User: The target is a GLPGLI family protein from Sphingobacteriaceae: MNKGFFLASLLSISVYTAQAQFKISQDIVGTPIGTKPERTFIGTEYLYDSFIKGHVLQADEKYFNNMDLNYDVMSDRLVFLSGGQEMAFKNPVKEFQLIKPKTSPLYLEVFRNGFPPYGNYTEKSYYMVLNSGKAIALKKPVKAIVEVTPYGSARSQKTIVNSELYFIYNNGQMLKVKKDKKSLLNALNDKKEPLTKFITDKKLNFKSDEDIQMLLEYYNSLSAS
My starting design is an 83-residue minibinder: MSRERMRELIEEIEELIEIIEALGKLMQGLYEELDKEGDKKKAKEIYTAIIRVHDIARSLHLRIQALIFELKELARDEKRRRR

The predicted pose of the binder on its target:
């Protein structure tokens, strides 16, 4: 009877198709993030309140686009969604890009690791890259848990507060900076005079990251050879 | 003098906006091609192009912000000169 051959052939085709699908699934290998303990704080460890579209470059040069991503700032870890499950990447990620909510899709937030260690930060720590060029301004989102006693309450509660650290990466060195003229000029001191004139002429006050980006683009235009 | 400078600033801003809009269409097309691309080398080339388009768009955005700031300063000076 040839019915058994046809069934075996159909099963062989199904197995072959499943192996192709399994191979594709294995290119994005992640580990489920386990059950989170009961939250004892108000706020989120994530950079954004919800997962957003973004792109990933792994250290082995594999690229994955249009993923649902969020950045766990407190654990310094990129998280992706797969079937509603929060997943950590198994293979190292050297760069990821987030499509910033409520902005033009042209304005990606680019995050990289591989920078020199600084304090408790390592080569695996992610920094937001503010510009391209020889000297690079880096932004580190920081979340801290503080205890706050709400007005009229007898109990304190733990609340996440956000802050940011800034660095200049230049000549293989990480320098921590403040968002002010003095700190930035000290970090870029080989061009201090023209940068001082530029800051004055453009009335840069560094209240926004755009002022830092403008300064770094100008610095790099002077240093190009 | 200041009105001619303001006109020049507005014209440059308009040109930069048109370029940024064209870069947006290019970037969306590059992401669509990257999503389809199965070859690792070609995918890396498309990714590199996306990063370059992003860098150009960021630089143009920064230039627009500088021009808007100058335009606002000129507009404030013009108001102070009028009685």
């Amino acid at each position: 009877m040839n019915k058994g051959f046809f069934l075996a052939s159909l099963l062989s085709i199904s197995v072959y198709t499943a192996q192709a699908q399994f191979k594709i699934s294995q290119d994005i290998v992640g580990t489920p993030i386990g059950t989170k303990p009961e939250r004892t704080f108000i706020g989120t460890e994530y950079l954004y309140d919800s997962f957003i579209k973004g792109h990933v470059l792994q250290a082995d040069e594999k690229y994955f686009n249009n993923m649902d991503l969020n950045y766990d700032v407190m654990s310094d870890r990129l998280v992706f969604l797969s079937g509603g499950q929060e997943m950590a990447f198994k293979n190292p990620v050297k760069e990821f890009q987030l499509i910033k909510p409520k902005t033009s899709p042209l304005y990606l937030e680019v995050f990289r690791n591989g920078f020199p260690p600084y304090g408790n930060y390592t080569e695996k720590s992610y920094y937001m890259v503010l510009n391209s060029g020889k000297a690079i301004a880096l932004k580190k989102p920081v979340k801290a848990i503080v205890e706050v006693t709400p007005y009229g309450s007898a109990r304190s509660q733990k609340t996440i507060v956000n802050s940011e650290l800034y660095f200049i990466y230049n000549n293989g060195q990480m320098l921590k900076v403040k968002k002010d003229k003095k700190s930035l000029l000290n970090a870029l001191n080989d061009k201090k005079e023209p940068l001082t004139k530029f800051i004055t002429d453009k009335k840069l006050n560094f209240k926004s990251d755009e002022d830092i980006q403008m300064l770094l683009e100008y610095y790099n235009s002077l240093s190009a050879s | 003098m200041s009105r001619e400078r303001m006109r020049e600033l507005i014209e440059e801003i308009e040109e930069l906006i048109e370029i940024i809009e064209a870069l947006g269409k290019l970037m969306q097309g590059l992401y669509e091609e990257l999503d389809k691309e199965g070859d690792k080398k070609k995918a890396k080339e498309i990714y590199t192009a996306i990063i370059r388009v992003h860098d150009i768009a960021r630089s143009l955005h920064l230039r627009i912000q500088a021009l808007i700031f100058e335009l606002k300063e000129l507009a404030r000076d013009e108001k102070r000169r009028r009685r």
How does it sit on the target?

Expert: The binder has two helices, but they find no reliable placement on the target. Every structure and binding effect here is a computer prediction rather than a measurement.

User: Can you tell me if G24L/Y31F/Y47Q/L62Y makes it a weaker or stronger binder?

Expert: Weaker, by prediction. The binder's first helix gains a leucine and loses a hydroxyl, while its second trades a ring for an amide at 47 and gains a ring at 62. Neither design docks convincingly, so contacts cannot explain the loss. The starting design stays.

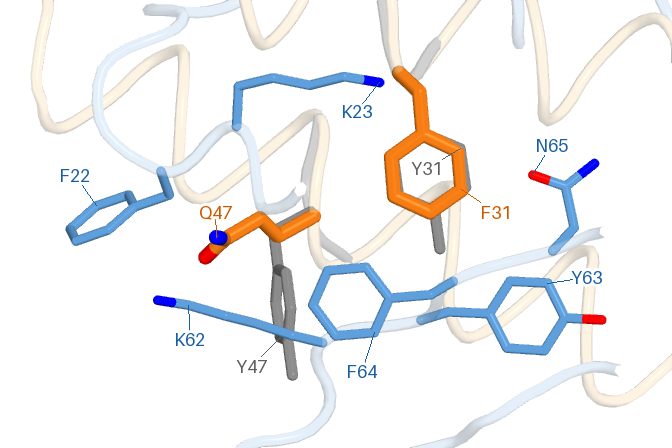
Y31F and Y47Q near target F22, K23 and K62 to N65, with the old binder laid onto the new pose (old side chains gray, new orange, target blue). The close-ups each come from a single predicted structure, whose polar contacts are dashed; some don't hold up in repeat predictions, and the text doesn't count them.

User: How does G24L/Q28D/Y47W change affinity?

Expert: It probably raises it greatly. The binder now takes a definite position. Its W47 lies against target H55, V56, L57, Y63, E95 and Q97, and hydrogen-bonds to E95. Binder L24 meets target P105, and binder D28 grazes target Y107.

Tryptophan plausibly suits these strands because it offers a broad face and a hydrogen-bond donor, though no swap is tested alone. This mutant becomes the best design so far.

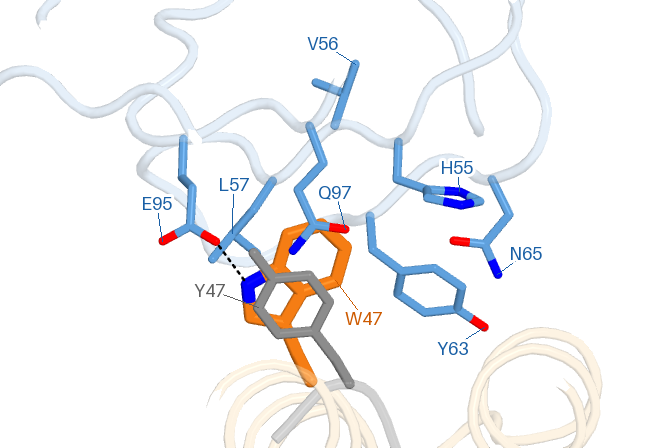
Y47W among target H55, V56, L57, Y63, E95 and Q97.

User: If L34F/A43M were added, would you call the result stronger or weaker?

Expert: Weaker, as modelled. Binder L34 and A43 both rest on target Y63. Their larger replacements instead meet target K202 and M214, in a different binding pose. The extra bulk may be hard to fit beside Y63 in this sequence context, and the mutant is set aside.

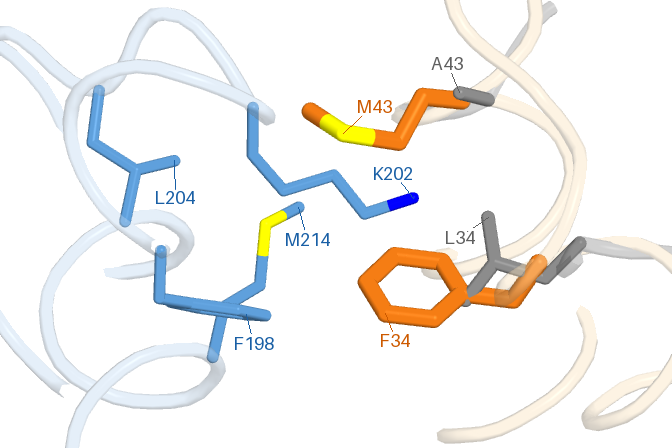
L34F and A43M near target F198, K202 and M214, with the old binder laid onto the new pose.

User: Does I20V/L62G/Q65R reduce or increase binding?

Expert: It is predicted to reduce it. Binder L62 nestles against E210, Q213, M214 and E217 on a target helix, whereas glycine only skims E210 and M214. Binder V20 has no lasting contact, and binder R65 just reaches target S208.

The binder also shifts, losing its E73 salt bridge to target K203 and bringing its R63 near the like-charged target K202. Lost packing and poorer charge pairing could both contribute. These swaps are dropped.

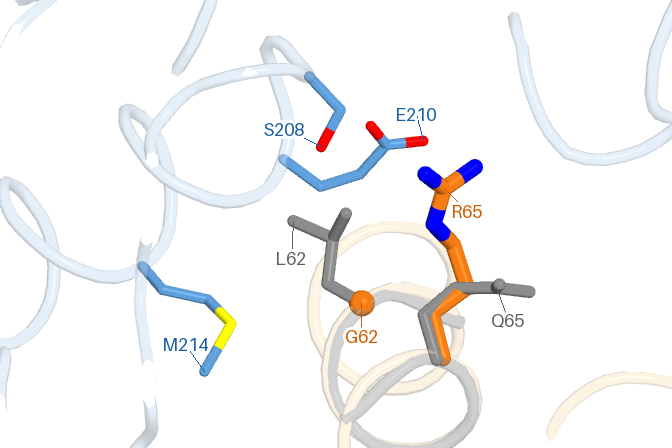
L62G and Q65R near target S208, E210 and M214, with the old binder laid onto the new pose.

User: Label L34Y/H54V/L62V as gain, loss or neutral.

Expert: A large predicted loss. Three binder contacts are altered together: L34 with target Y63, H54 with target L108, and L62 with the target helix around M214. The mutant has no dependable placement and is discarded. Valine's short reach and lower helix preference may matter, but the effects cannot be separated.

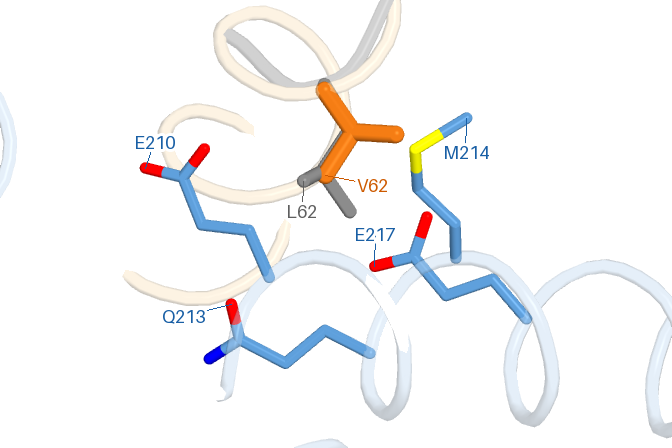
L62V beside target E210, Q213, M214 and E217, with the mutant laid onto the earlier pose.

User: Verdict on L34N/E73I?

Expert: Strongly detrimental in the prediction. Asparagine puts a polar group where binder L34 covers target Y63, and isoleucine cannot make binder E73's salt bridge to target K203. Either could explain why the mutant no longer docks clearly. Neither is kept.

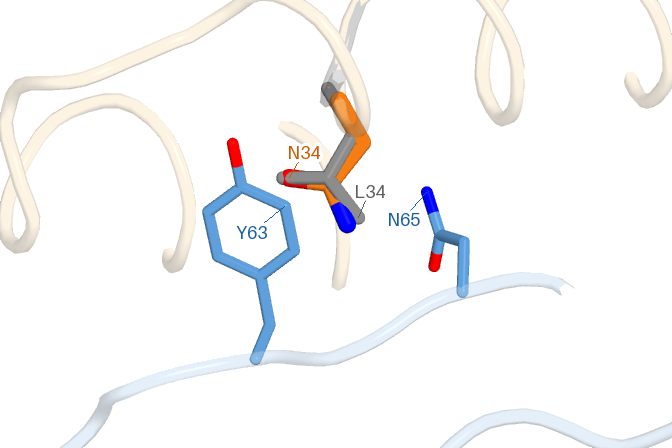
L34N beside target Y63 and N65, with the mutant laid onto the earlier pose.

User: Can you tell me if L34W/D35H/K40Q/K44H weakens or strengthens binding?

Expert: It is expected to weaken it sharply. Beforehand, binder L34 sits on target Y63, binder D35 hydrogen-bonds to target N65, binder K40 brushes target D60, and binder K44 forms a salt bridge with target E61. Afterwards no pose is trustworthy, so crowding at 34 and lost polar contacts are only possible causes. The best design so far stands.

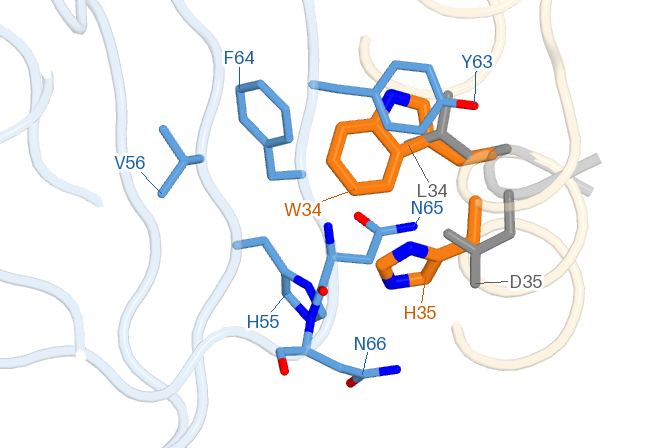
L34W and D35H near target H55, Y63, N65 and N66, with the mutant laid onto the earlier pose.

User: How does Y31F/H54A change affinity?

Expert: It probably lowers it a great deal. Binder F31 still meets target H55 but lacks the hydroxyl that bonds to target Q97. Binder A54 still touches target L108, with a much smaller side chain. The pose shifts, and binder D28 gains a salt bridge to target K102. Less bulk at 54 may be the cost, though the contacts hardly explain so large a drop. The mutant is not retained.

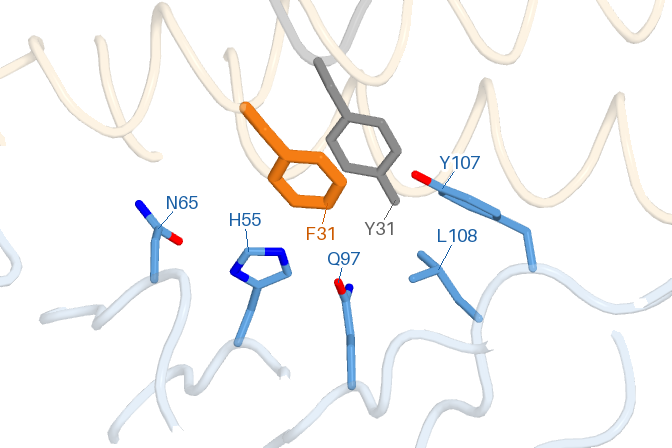
Y31F near target H55, Q97, Y107 and L108.

User: Would L34Y/D55L/S59H give a stronger or weaker binder?

Expert: A much weaker one, as computed. Binder D55 and S59 hydrogen-bond to target S132 and E217, respectively. Leucine's side chain cannot do that, histidine is far bulkier than serine, and tyrosine enlarges the binder residue facing target Y63. With no settled pose for the mutant, the cause stays uncertain, and all three swaps are left behind.

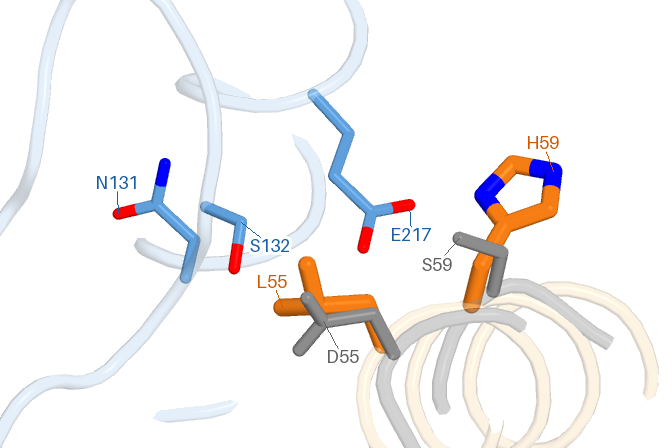
S59H and D55L near target N131, S132 and E217, with the mutant laid onto the earlier pose.

User: Does A43V/L62I reduce or increase binding?

Expert: It reduces predicted binding substantially. Binder V43 keeps alanine's contact with target Y63. In a shifted pose, binder I62 holds target Q213 and M214 but loses E210 and E217. Both new side chains branch next to the backbone, which may suit these helical sites poorly even though they remain hydrophobic. Neither carries forward.

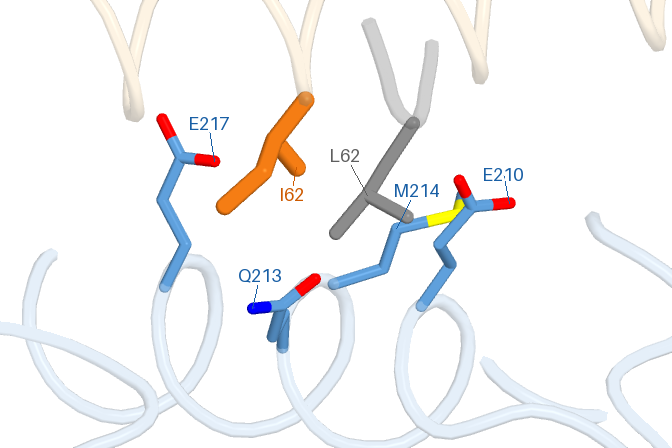
L62I facing target E210, Q213, M214 and E217.

User: Is L34F/K40Q/H54F/E78D a gain, a loss or neutral?

Expert: A predicted gain. Binder F34 spreads beyond target Y63 to H55 and N65. Binder Q40 lies along target K62 and Y63, hydrogen-bonding to the latter's backbone. Binder F54 reaches target L106 as well as L108, a sensible match of a nonpolar ring to leucines. Binder D78 makes no lasting contact.

The pose shifts, and binder D35 loses a hydrogen bond to target N65. F34 and Q40 each appeared in a losing mutant, so their context seems to matter. All four swaps enter the best design so far.

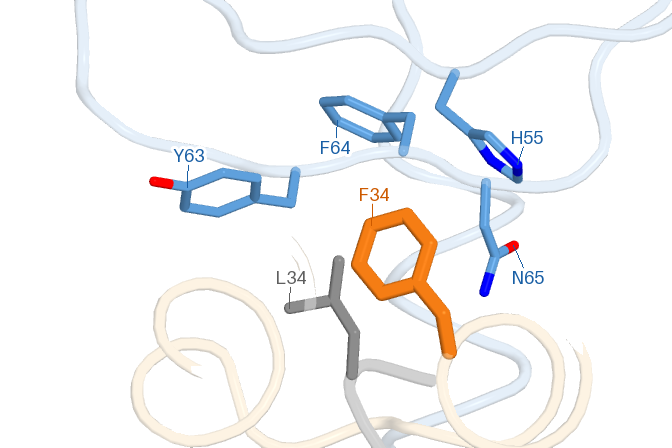
L34F beside target H55, Y63, F64 and N65.

User: Verdict on A43M/H61Y?

Expert: Beneficial, as modelled. Binder M43 extends past target Y63 to F64 and N65. Binder Y61 stays on target P105 and L106, giving up histidine's hydrogen bond to target E210. Elsewhere, binder Y31 trades its bond to target Q97 for contact with Y107, and binder D35 bonds to target H55.

Methionine's flexible reach may help. F34 and M43 fared worse together earlier, which suggests that the surrounding swaps influence how they fit. Both new swaps are kept.

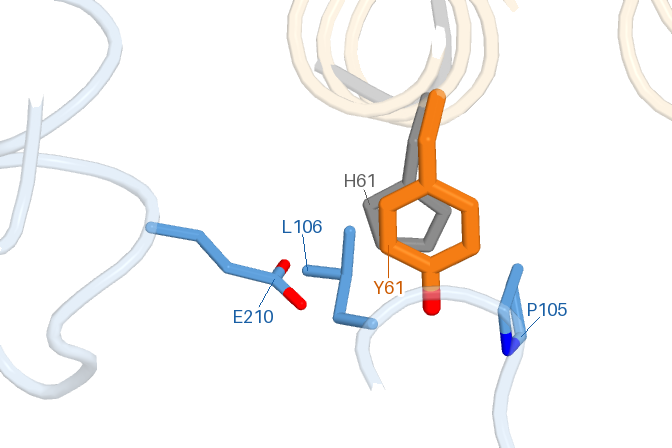
H61Y near target P105, L106 and E210.

User: Can you tell me if D35S/L62A leaves the binder weaker or stronger?

Expert: Weaker, the predictions say. Binder S35 keeps a backbone hydrogen bond to target N65 but loses aspartate's contacts with target H55 and N66. Binder A62 no longer reaches target Q213, and the salt bridge from binder E73 to target K203 disappears. New hydrogen bonds elsewhere apparently do not compensate, so the binder keeps D35 and L62.

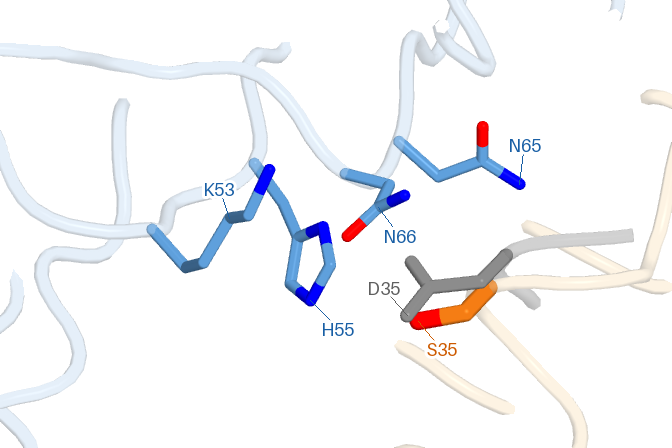
D35S near target K53, H55, N65 and N66.

User: How does Y31I/I51L/Q65L change affinity?

Expert: It probably raises it. Binder I31 keeps tyrosine's contacts with target H55, I99 and Y107, and binder position 51 remains only lightly engaged. Binder L65 now presses against target E210 and M214, where glutamine merely grazed E210. Binder D28 and R58 also gain hydrogen bonds to target Y107 and the L130 backbone, respectively.

A wider nonpolar patch beside binder L62 is a plausible reason, though the swaps share the credit. This becomes the best design so far.

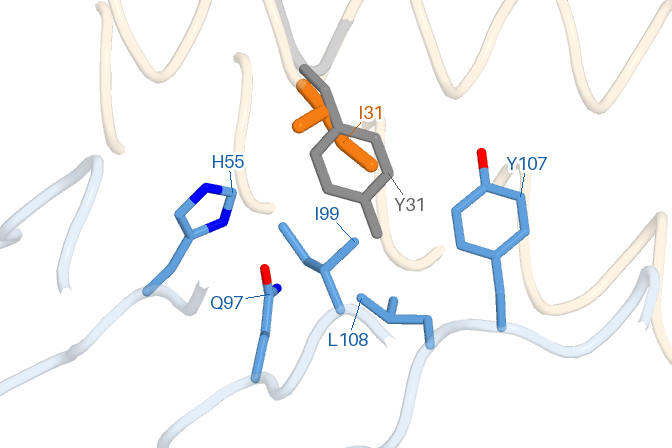
Y31I among target H55, Q97, I99, Y107 and L108.

User: With M1G/K42E, would you call the result stronger or weaker?

Expert: Neither; predicted binding is comparable. Neither binder position holds a contact with the target before or after, which may be why even a charge reversal is tolerated. The swaps are not adopted.

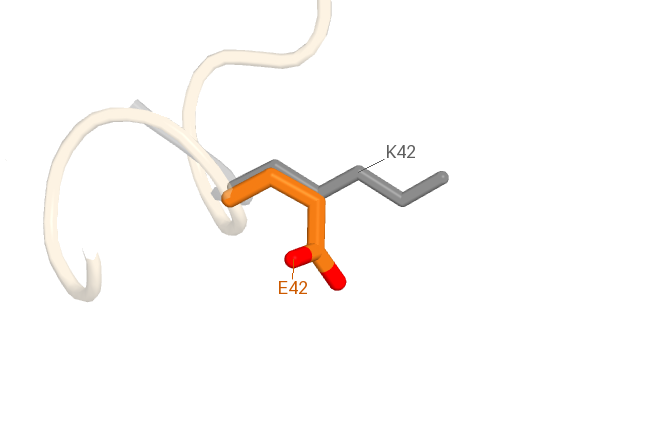
K42E on the binder, with no target residue close enough to draw.

User: Which design comes out best overall?

Expert: The one that adds Y31I/I51L/Q65L to the earlier retained swaps. It has a confidently modelled interface and is predicted to bind far better than the start: MSRERMRELIEEIEELIEIIEALLKLMDGLIEEFDKEGDQKKMKEIWTAILRVFDIARSLYLRILALIFELKELARDDKRRRR

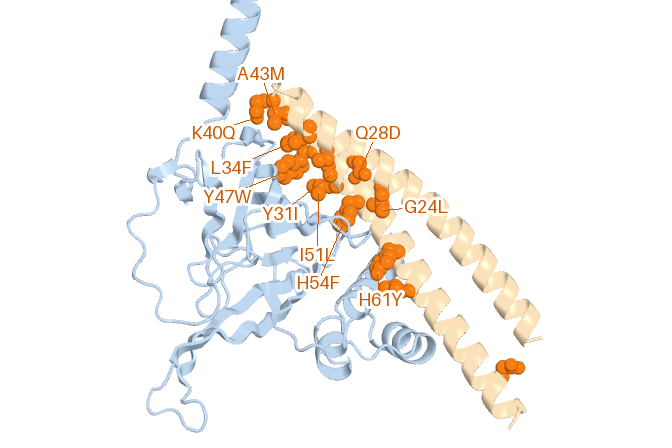
The whole final complex, target pale blue and binder pale orange, with side chains that differ from the start as orange spheres.

User: What does this target want from a binder?

Expert: The predictions favor nonpolar cover over three areas. Binder W47, F34 and M43 gather around target Y63 and its neighbors. Binder L24, M27, I31, F54 and Y61 cover target P105 to L108. Binder L62 and L65 lie on the target helix at E210 and M214.

They also favor polar partners around those patches: binder D28 and E73 pair with target K102 and K203, while binder D35, Q40, D55 and S59 hydrogen-bond to target H55, Y63, S132 and E217, respectively.

They argue against replacing binder L62, shrinking position 54, putting tyrosine, tryptophan or asparagine at 34, or removing the acids at 35, 55 and 73. Those swaps always came with others, so each is a warning sign rather than an isolated cause.